Side-chain swaps in a minibinder against a phage gp6-like head-tail connector protein

The surface that the binder covered on the phage gp6-like head-tail connector protein was built from helices and adjoining loops, and it mixed hydrophobic side chains with charged groups and exposed backbone. The binder was a 68-residue miniprotein that laid two helices across it. Every structure and binding outcome described here was predicted by computer, and none was measured.

Target sequence: MEETKQFHPLLAVFKERMKIFHDAEDGNLSRMLTSSEKAILDLTGAFDLSDSRTEELVLERARYLYNDQVEFFFTNFQGELLELSLQNHPIGGKEC

Starting binder: SLEELEKSLKYNEEHVASLEKKVEEIEKKERPSKEEKAEKEMYKIIISALKIIIKILKKEIKEAKKNN

Computed backbone of the complex, before any changes:
Amino acid sequence: MEETKQFHPLLAVFKERMKIFHDAEDGNLSRMLTSSEKAILDLTGAFDLSDSRTEELVLERARYLYNDQVEFFFTNFQGELLELSLQNHPIGGKEC
Amino acid sequence: SLEELEKSLKYNEEHVASLEKKVEEIEKKERPSKEEKAEKEMYKIIISALKIIIKILKKEIKEAKKNN
């Protein structure tokens, strides 16, 4: 059967946060997480979700997107997004 | 190190270019949504901060080349 359907790695965590216990929306939720990951990585310049702060922002953006309120995400998390953007590409180019 | 500075400059320049493209796409719209307006403002804030960092990095690279 099909073994290659790949959902976003954060799908299980996201469903647990949103208290979604069925699989009917998995494709849509996965697309929201994928869209949110791309948006956060583009904004902050991060390369992946290994930093838990970046991961949390992806989950939060997806939650706002699910509720059709994503514009409030940007205003509510402006400081966090800016801080990560500067930290990911600091003067000197070293970690942290 | 000069190599690390040049790597950082490249990443920041690519990051700015990506964000500027997103701003341009929104500014082409006659009636952007509330979401798009908020996104554009966030992009502009980050772009402004990154341009300052790029300026500093370019100065540091120039000084590092003088010392080598």
């Amino acid at each position: 059967m099909e073994e290659t359907k790949q959902f976003h790695p954060l799908l299980a965590v996201f469903k647990e946060r949103m208290k979604i216990f069925h699989d009917a929306e998995d494709g849509n939720l996965s697309r929201m997480l994928t869209s949110s990951e791309k948006a956060i990585l583009d904004l902050t310049g991060a390369f992946d979700l290994s930093d838990s702060r970046t991961e949390e922002l992806v989950l939060e953006r997806a939650r706002y997107l699910y509720n059709d309120q994503v514009e409030f995400f940007f205003t509510n998390f402006q400081g966090e997004l800016l801080e990560l953007s500067l930290q990911n590409h600091p003067i000197g180019g070293k970690e942290c | 190190s000069l190599e690390e500075l040049e790597k950082s400059l490249k990443y920041n320049e690519e990051h700015v270019a990506s964000l500027e493209k997103k701003v341009e796409e929104i500014e082409k719209k006659e009636r952007p949504s509330k979401e798009e307006k908020a996104e554009k403002e966030m992009y502009k804030i980050i772009i402004s901060a990154l341009k300052i960092i790029i300026k500093i990095l370019k100065k540091e690279i120039k000084e590092a080349k003088k010392n080598n």

Each round made one or more swaps in the parent sequence, meaning the best binder up to that point, and was judged against it. Residues belong to the binder unless identified as the target's.

1. The opening round combined Glu39Ala and Ile53Val, both in the second helix. Glu39 had formed a salt bridge with target Arg61 and rested against target Phe74, while Ile53 had touched target Leu86 and Ile91. Predicted binding was stronger, and both swaps were kept. Ala39 still met target Phe74, and Val53 only grazed target Leu86. The salt bridge from position 39 seemed dispensable, though the contacts did not explain the gain.

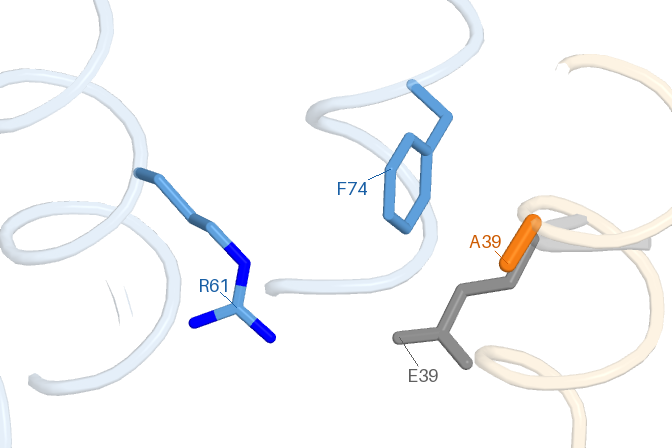
Glu39Ala beside target Arg61 and Phe74, with the old side chain in gray, the new one in orange and target residues in blue. Only one of the repeated predictions is pictured each time, with dashes for its possible hydrogen bonds; the discussion ignores those that don't recur across predictions.

2. Leu50Pro replaced a second-helix leucine that had leaned on target Leu86. Computed binding went down sharply, and the swap was dropped. The model could not place the binder reliably. Proline lacks the backbone NH needed for helical hydrogen bonding, so it probably disrupted the helix.

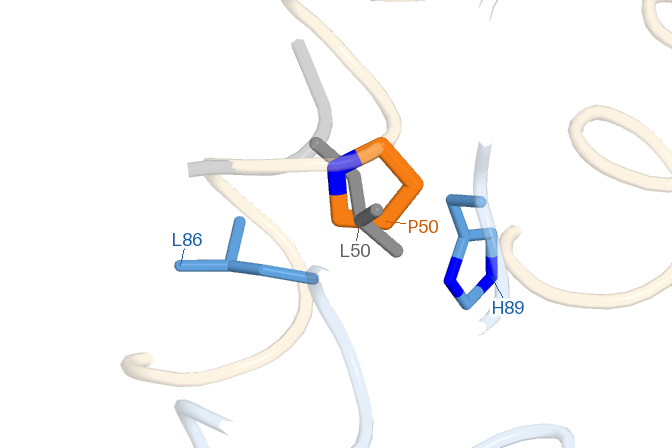
Leu50Pro with target Leu86 and His89.

3. Met42Glu, Val53Ala and Leu57Ile came together in the second helix. Met42 had nestled among target Leu43, Phe74, Gln78, Leu81 and Leu82, Val53 had grazed target Leu86, and Leu57 had lacked a steady partner. The variant scored about level with the parent sequence, which stayed. Glu42 retained only target Phe74, while Ala53 and Ile57 met target Ile91, and Ile45 and Ile46 reached target Phe74. These gains may have offset the lost packing.

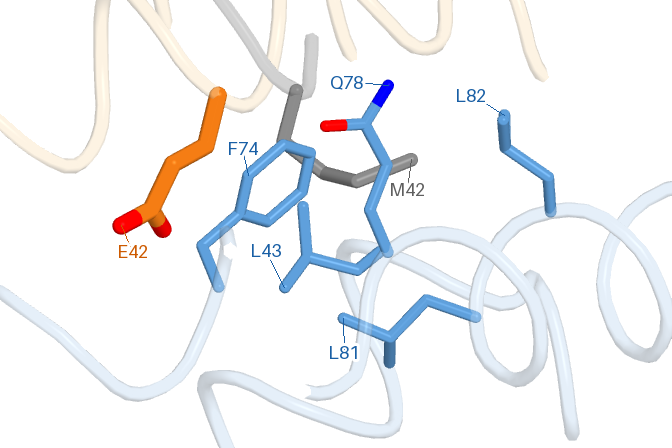
Met42Glu with target Leu43, Phe74, Gln78, Leu81 and Leu82.

4. Tyr11Met changed a first-helix tyrosine that had hydrogen-bonded to the backbone of target Gly45 and lain against target Phe47, Asn88 and His89. Predicted binding was essentially unchanged, and the swap was not adopted. Met11 touched only target His89, suggesting that the ring and its hydrogen bond were not essential.

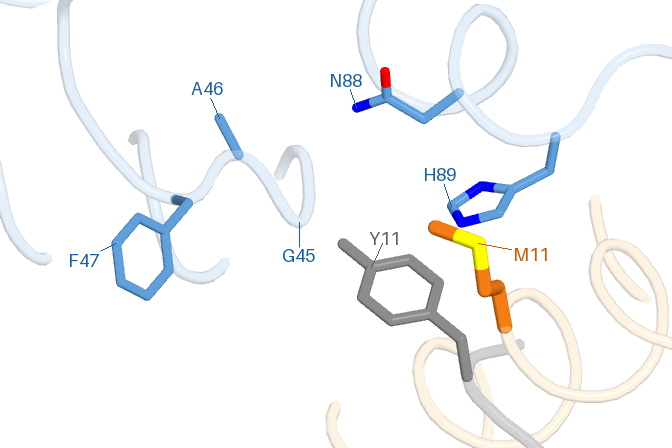
Tyr11Met near target Gly45, Phe47, Asn88 and His89.

5. This round tried His15Leu and Leu19Lys in the first helix with Ala38Arg in the second. His15 had hydrogen-bonded to the backbone of target Leu43 and touched target Thr44 and Gly45. Leu19 had brushed target Asp42 and Leu43, and Ala38 had sat against target Glu71 and Phe74. By the model, the variant was far less likely to bind, and it was discarded. No dependable arrangement emerged. A lost hydrogen bond, a charge at 19 or crowding at 38 could each have contributed.

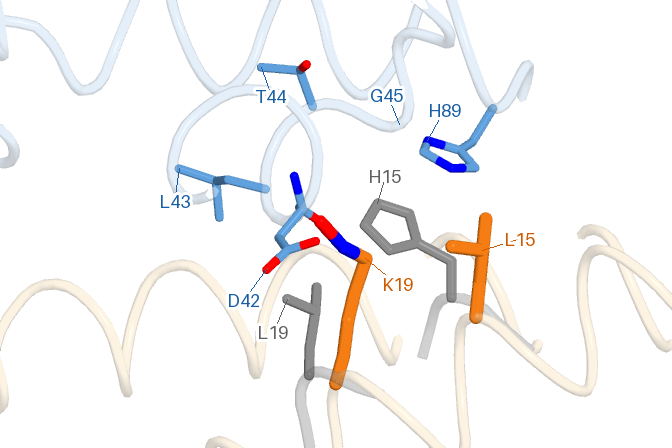
His15Leu and Leu19Lys near target Asp42, Leu43, Thr44 and Gly45.

6. Tyr11Lys was joined by Ala39Gln and Lys59Glu. Tyr11 had contacted target Gly45, Phe47, Asn88 and His89, Ala39 had touched target Phe74, and Lys59, in the second helix, had made no lasting contact. The variant scored below the parent sequence and was set aside. Lys11 met only target Phe47, Gln39 stayed on target Phe74, and Glu59 found no partner. Unlike methionine, lysine at 11 lost target His89, which may have mattered, although no swap was isolated.

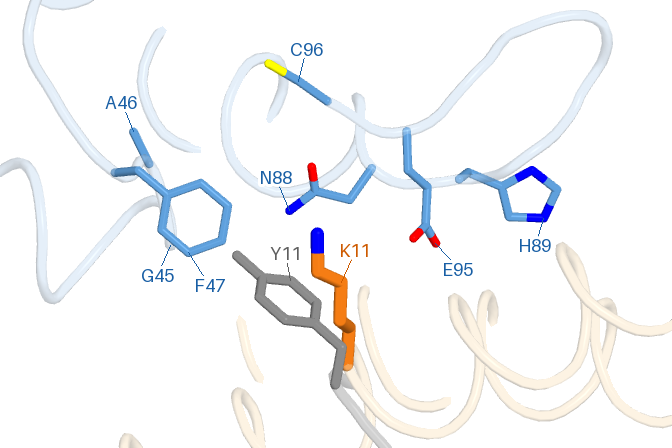
Tyr11Lys near target Gly45, Phe47, Asn88 and His89.

7. Ile46Val removed one carbon from a second-helix side chain that had pressed against target Leu43 and Ser85. Computed binding went up greatly, and the swap entered the parent sequence. Val46 kept the same partners, so the contacts alone did not explain the gain. Possibly the smaller side chain fitted a tight space and let the helix settle more comfortably.

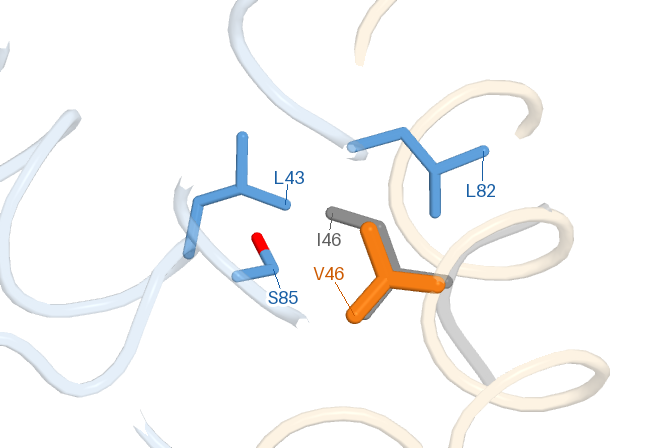
Ile46Val with target Leu43, Leu82 and Ser85.

8. Ser8Asn and Asn12Ser in the first helix accompanied Lys55Glu in the second. Ser8 had lightly touched target Pro90, Asn12 had skimmed target His89, and Lys55 had lacked a regular partner. The variant scored above the parent sequence, and all three swaps were carried forward. Asn8 hydrogen-bonded to the backbone of target Pro90 and Ile91, and Leu57 gained contact with target Ile91. Contacts at 12 and 55 were unchanged. The longer reach of asparagine plausibly helped, but the gain could be assigned only to the set.

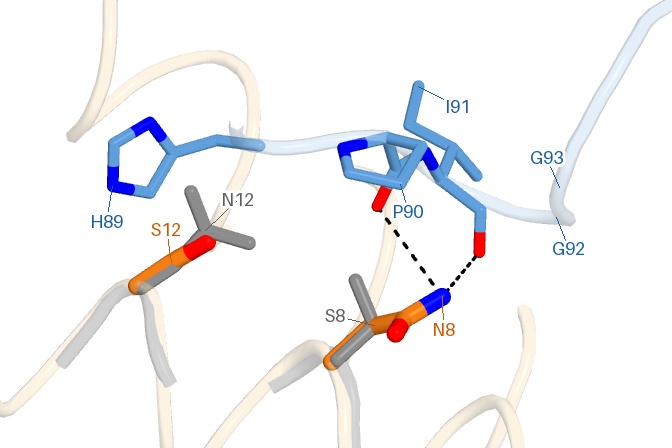
Ser8Asn and Asn12Ser near target His89, Pro90 and Ile91.

9. His15Asp, Glu35Asn and Ile56Arg were made together. His15 had bonded to the backbone of target Leu43 and touched target His89. In the second helix, Glu35 had formed a salt bridge with target Arg61 and contacted target Val70 and Glu71, while Ile56 had rested on target Ile91. Predicted binding was much weaker, so the parent sequence stood. The binder's position became uncertain, perhaps because a hydrogen bond, a charge pair and a hydrophobic contact were disturbed at once.

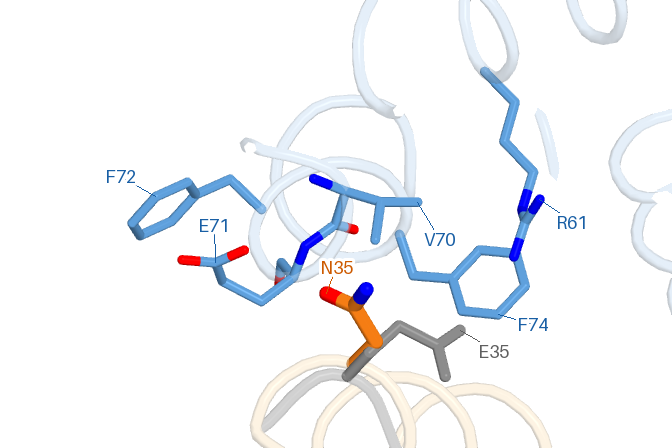
Glu35Asn laid onto the earlier design's pose, near target Arg61, Val70 and Glu71.

10. His15Phe and Leu57Phe put a phenyl ring on each helix. His15 had engaged the target's Leu43 backbone and His89, and Leu57 had touched target Ile91. The pair scored far below the parent sequence and was dropped. Phe15 lay against target Thr44, Gly45 and His89 without a hydrogen bond, and Phe57 stayed on target Ile91. Asn8 and Tyr11 lost their bonds to target Pro90 and Gly45, respectively. Weaker polar anchoring was a likely cause, though Phe57 could have contributed.

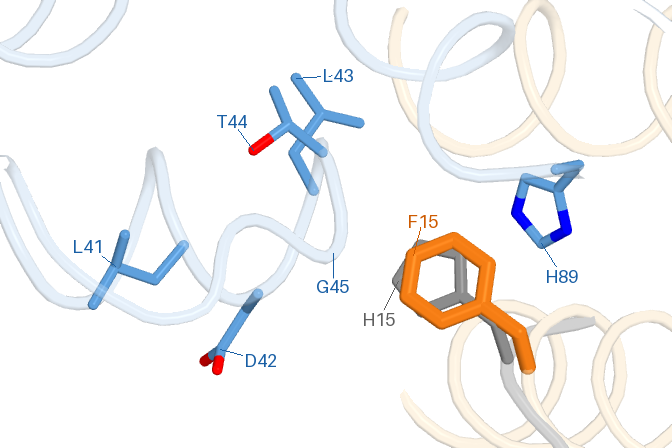
His15Phe near target Leu43, Thr44, Gly45 and His89.

11. Leu19Arg replaced a residue that had only brushed target Asp42 and Leu43. Computed binding went down steeply, and leucine stayed. Arg19 hydrogen-bonded to the backbone of target Leu43, but His15 lost its own bond there, as did Asn8 with target Pro90 and Tyr11 with target Gly45. The long, charged side chain apparently displaced His15 and unsettled the first helix.

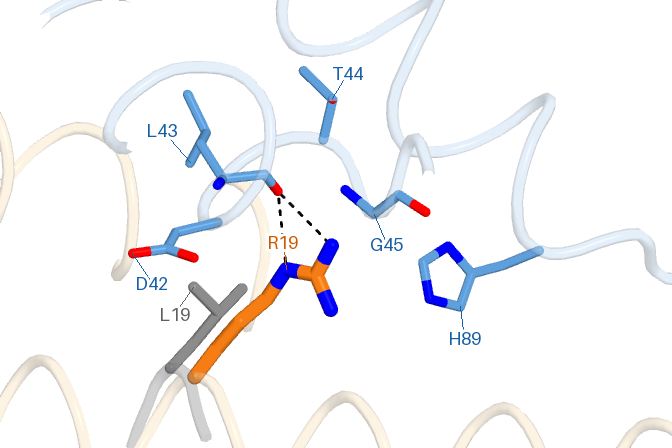
Leu19Arg near target Asp42, Leu43 and Gly45.

12. Met42Phe altered the residue surrounded by target Leu43, Phe74, Gln78, Leu81 and Leu82. The model rated the variant much less likely to bind, and methionine was retained. Phe42 touched the same residues, but Ile45 lost target Gln78 and Leu82, and Val46 lost target Ser85. The rigid ring probably propped the helix away, which flexible methionine or glutamate could avoid.

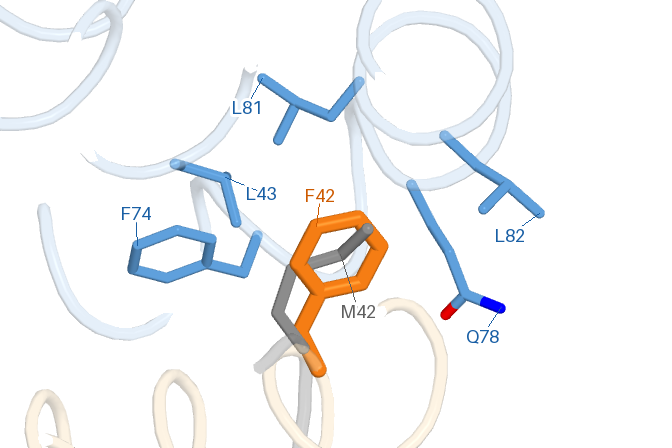
Met42Phe among target Leu43, Phe74, Gln78, Leu81 and Leu82.

13. Leu5Phe in the first helix came with Ile45Val and Ile56Val in the second. Leu5 had grazed target Ile91, Ile45 had contacted target Gln78 and Leu82, and Ile56 had leaned on target Ile91. Computed binding hardly moved, and the parent sequence remained. Phe5 and Val56 both lay against target Ile91, while Val45 kept only target Leu82. Small gains and losses may have cancelled.

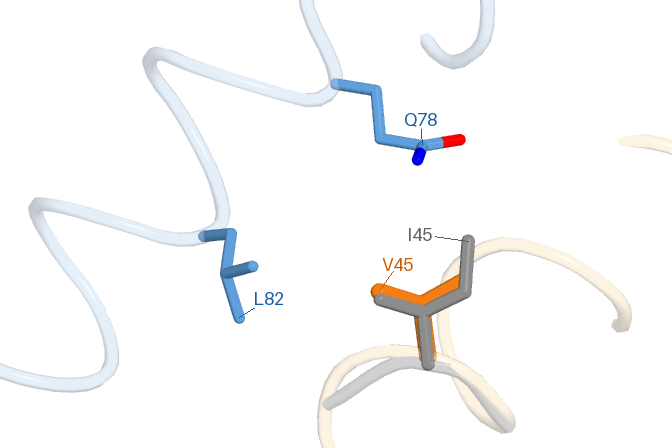
Ile45Val beside target Gln78 and Leu82.

14. Met42His and Val46Met changed neighboring helical turns. Met42 had occupied the patch around target Phe74 and Leu81, and Val46 had touched target Leu43 and Ser85. Predicted binding was far weaker, and neither swap was kept. His42 lost target Gln78 and Leu82, Met46 traded target Leu43 for Leu82, and the first helix lost hydrogen bonds to target Leu43, Gly45 and Pro90. Either a ring at 42 or extra length at 46 could have shifted the binder.

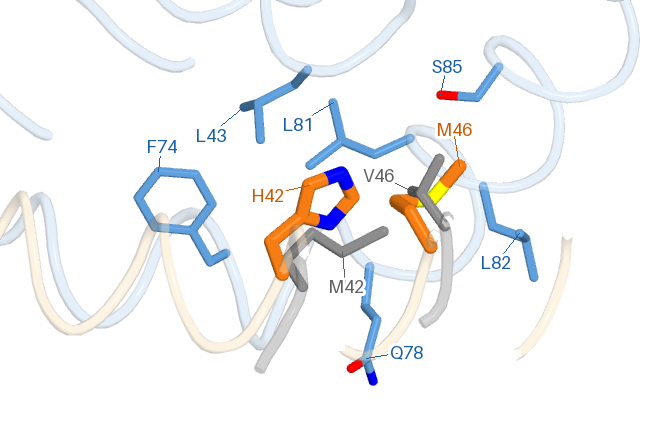
Met42His and Val46Met near target Leu43, Phe74, Leu81, Leu82 and Ser85.

15. This round combined Ser12Val, Met42Phe and Ile45Leu. Ser12 had skimmed target His89, Met42 had filled the patch around target Phe74, and Ile45 had met target Gln78 and Leu82. The variant scored far below the parent sequence and was discarded. No trustworthy complex was predicted. Met42Phe had been damaging alone and may have sufficed here, leaving the other swaps' effects unknown.

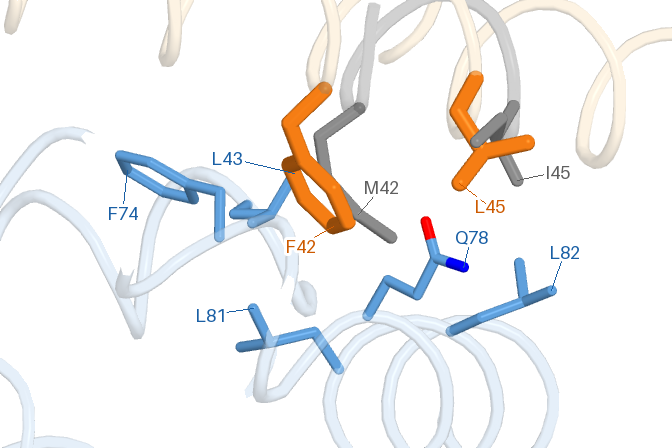
Met42Phe and Ile45Leu near target Phe74, Gln78 and Leu82.

16. Glu35Trp exchanged the glutamate that had paired with target Arg61 and touched target Val70 and Glu71. By the model, this binder was less likely to bind, so glutamate stayed. Trp35 rested against target Arg61, Val70 and Phe74, but aromatic packing apparently did not repay the lost salt bridge.

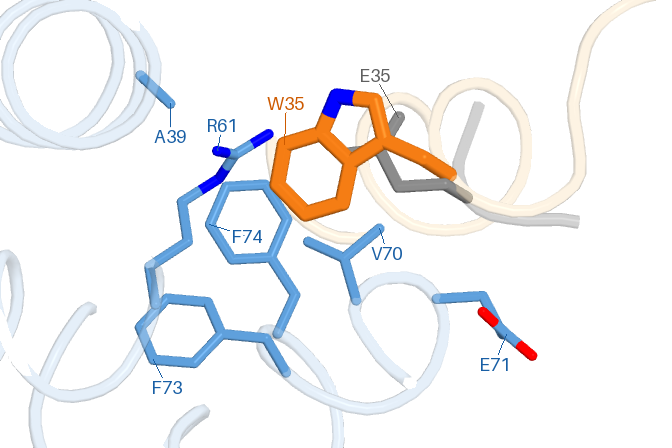
Glu35Trp near target Arg61, Val70, Glu71 and Phe74.

17. Leu5Met was paired with Val46Leu. Leu5 had lightly touched target Ile91, and Val46 had sat against target Leu43 and Ser85. Computed binding went down heavily, and both swaps were dropped. Met5 only grazed target Ile91 and Gly92. Leu46 added contact with target Leu82 while Ile45 lost it, and Asn8 lost its bond to target Pro90. Crowding at 46 would fit the isoleucine and methionine results, although Leu5Met could not be excluded.

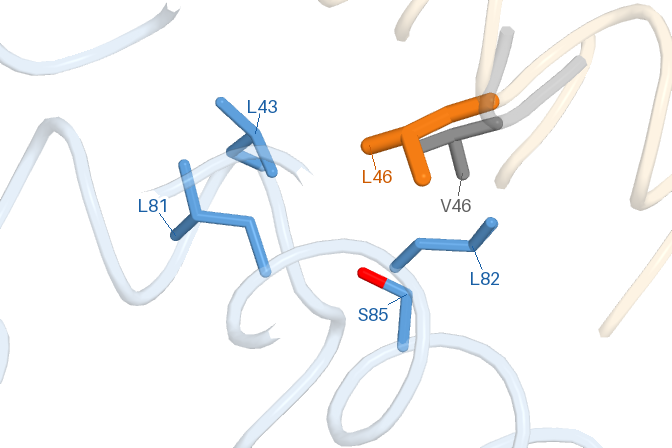
Val46Leu with target Leu43, Leu81, Leu82 and Ser85.

The best design was the one from round 8, carrying Ser8Asn, Asn12Ser, Glu39Ala, Ile46Val, Ile53Val and Lys55Glu. Its predicted binding was far stronger than that of the starting binder, and its interface was modelled with confidence.

Final binder: SLEELEKNLKYSEEHVASLEKKVEEIEKKERPSKEEKAAKEMYKIVISALKIVIEILKKEIKEAKKNN

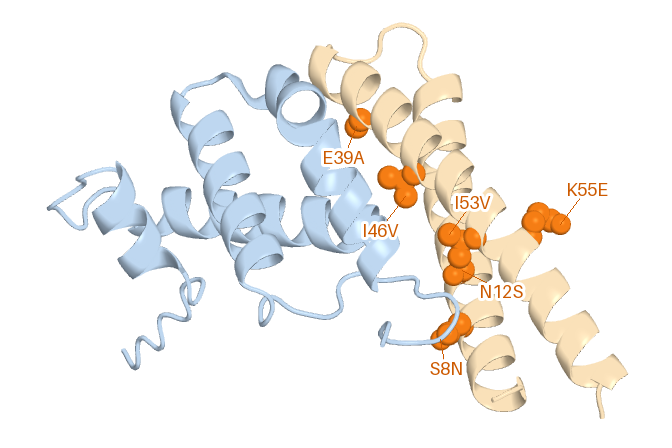
The whole final complex, with the target in pale blue, the binder in pale orange and side chains that differ from the start as orange spheres.

Along the binder's second helix, the predictions favored closely fitted side chains of modest bulk. Valine at 46, against target Leu43 and Ser85, gave the clearest gain. Flexible methionine suited position 42, among target Leu43, Phe74, Gln78, Leu81 and Leu82, although glutamate was tolerated in one combination. Ala39 and Ile45 flanked this patch, Ile56 and Leu57 covered target Ile91, and an acidic side chain at 35 paired with target Arg61.

Along the first helix, the predictions favored side chains that could hydrogen-bond to the target's backbone: Asn8 to target Pro90 and Ile91, His15 to target Leu43, and the more replaceable Tyr11 to target Gly45. Lys22, never varied, added a salt bridge with target Asp42. Single swaps argued against arginine at 19, tryptophan at 35, phenylalanine at 42 and proline at 50. With less certainty, because those swaps came in groups, the predictions also disfavored replacing His15 or putting leucine or methionine at 46.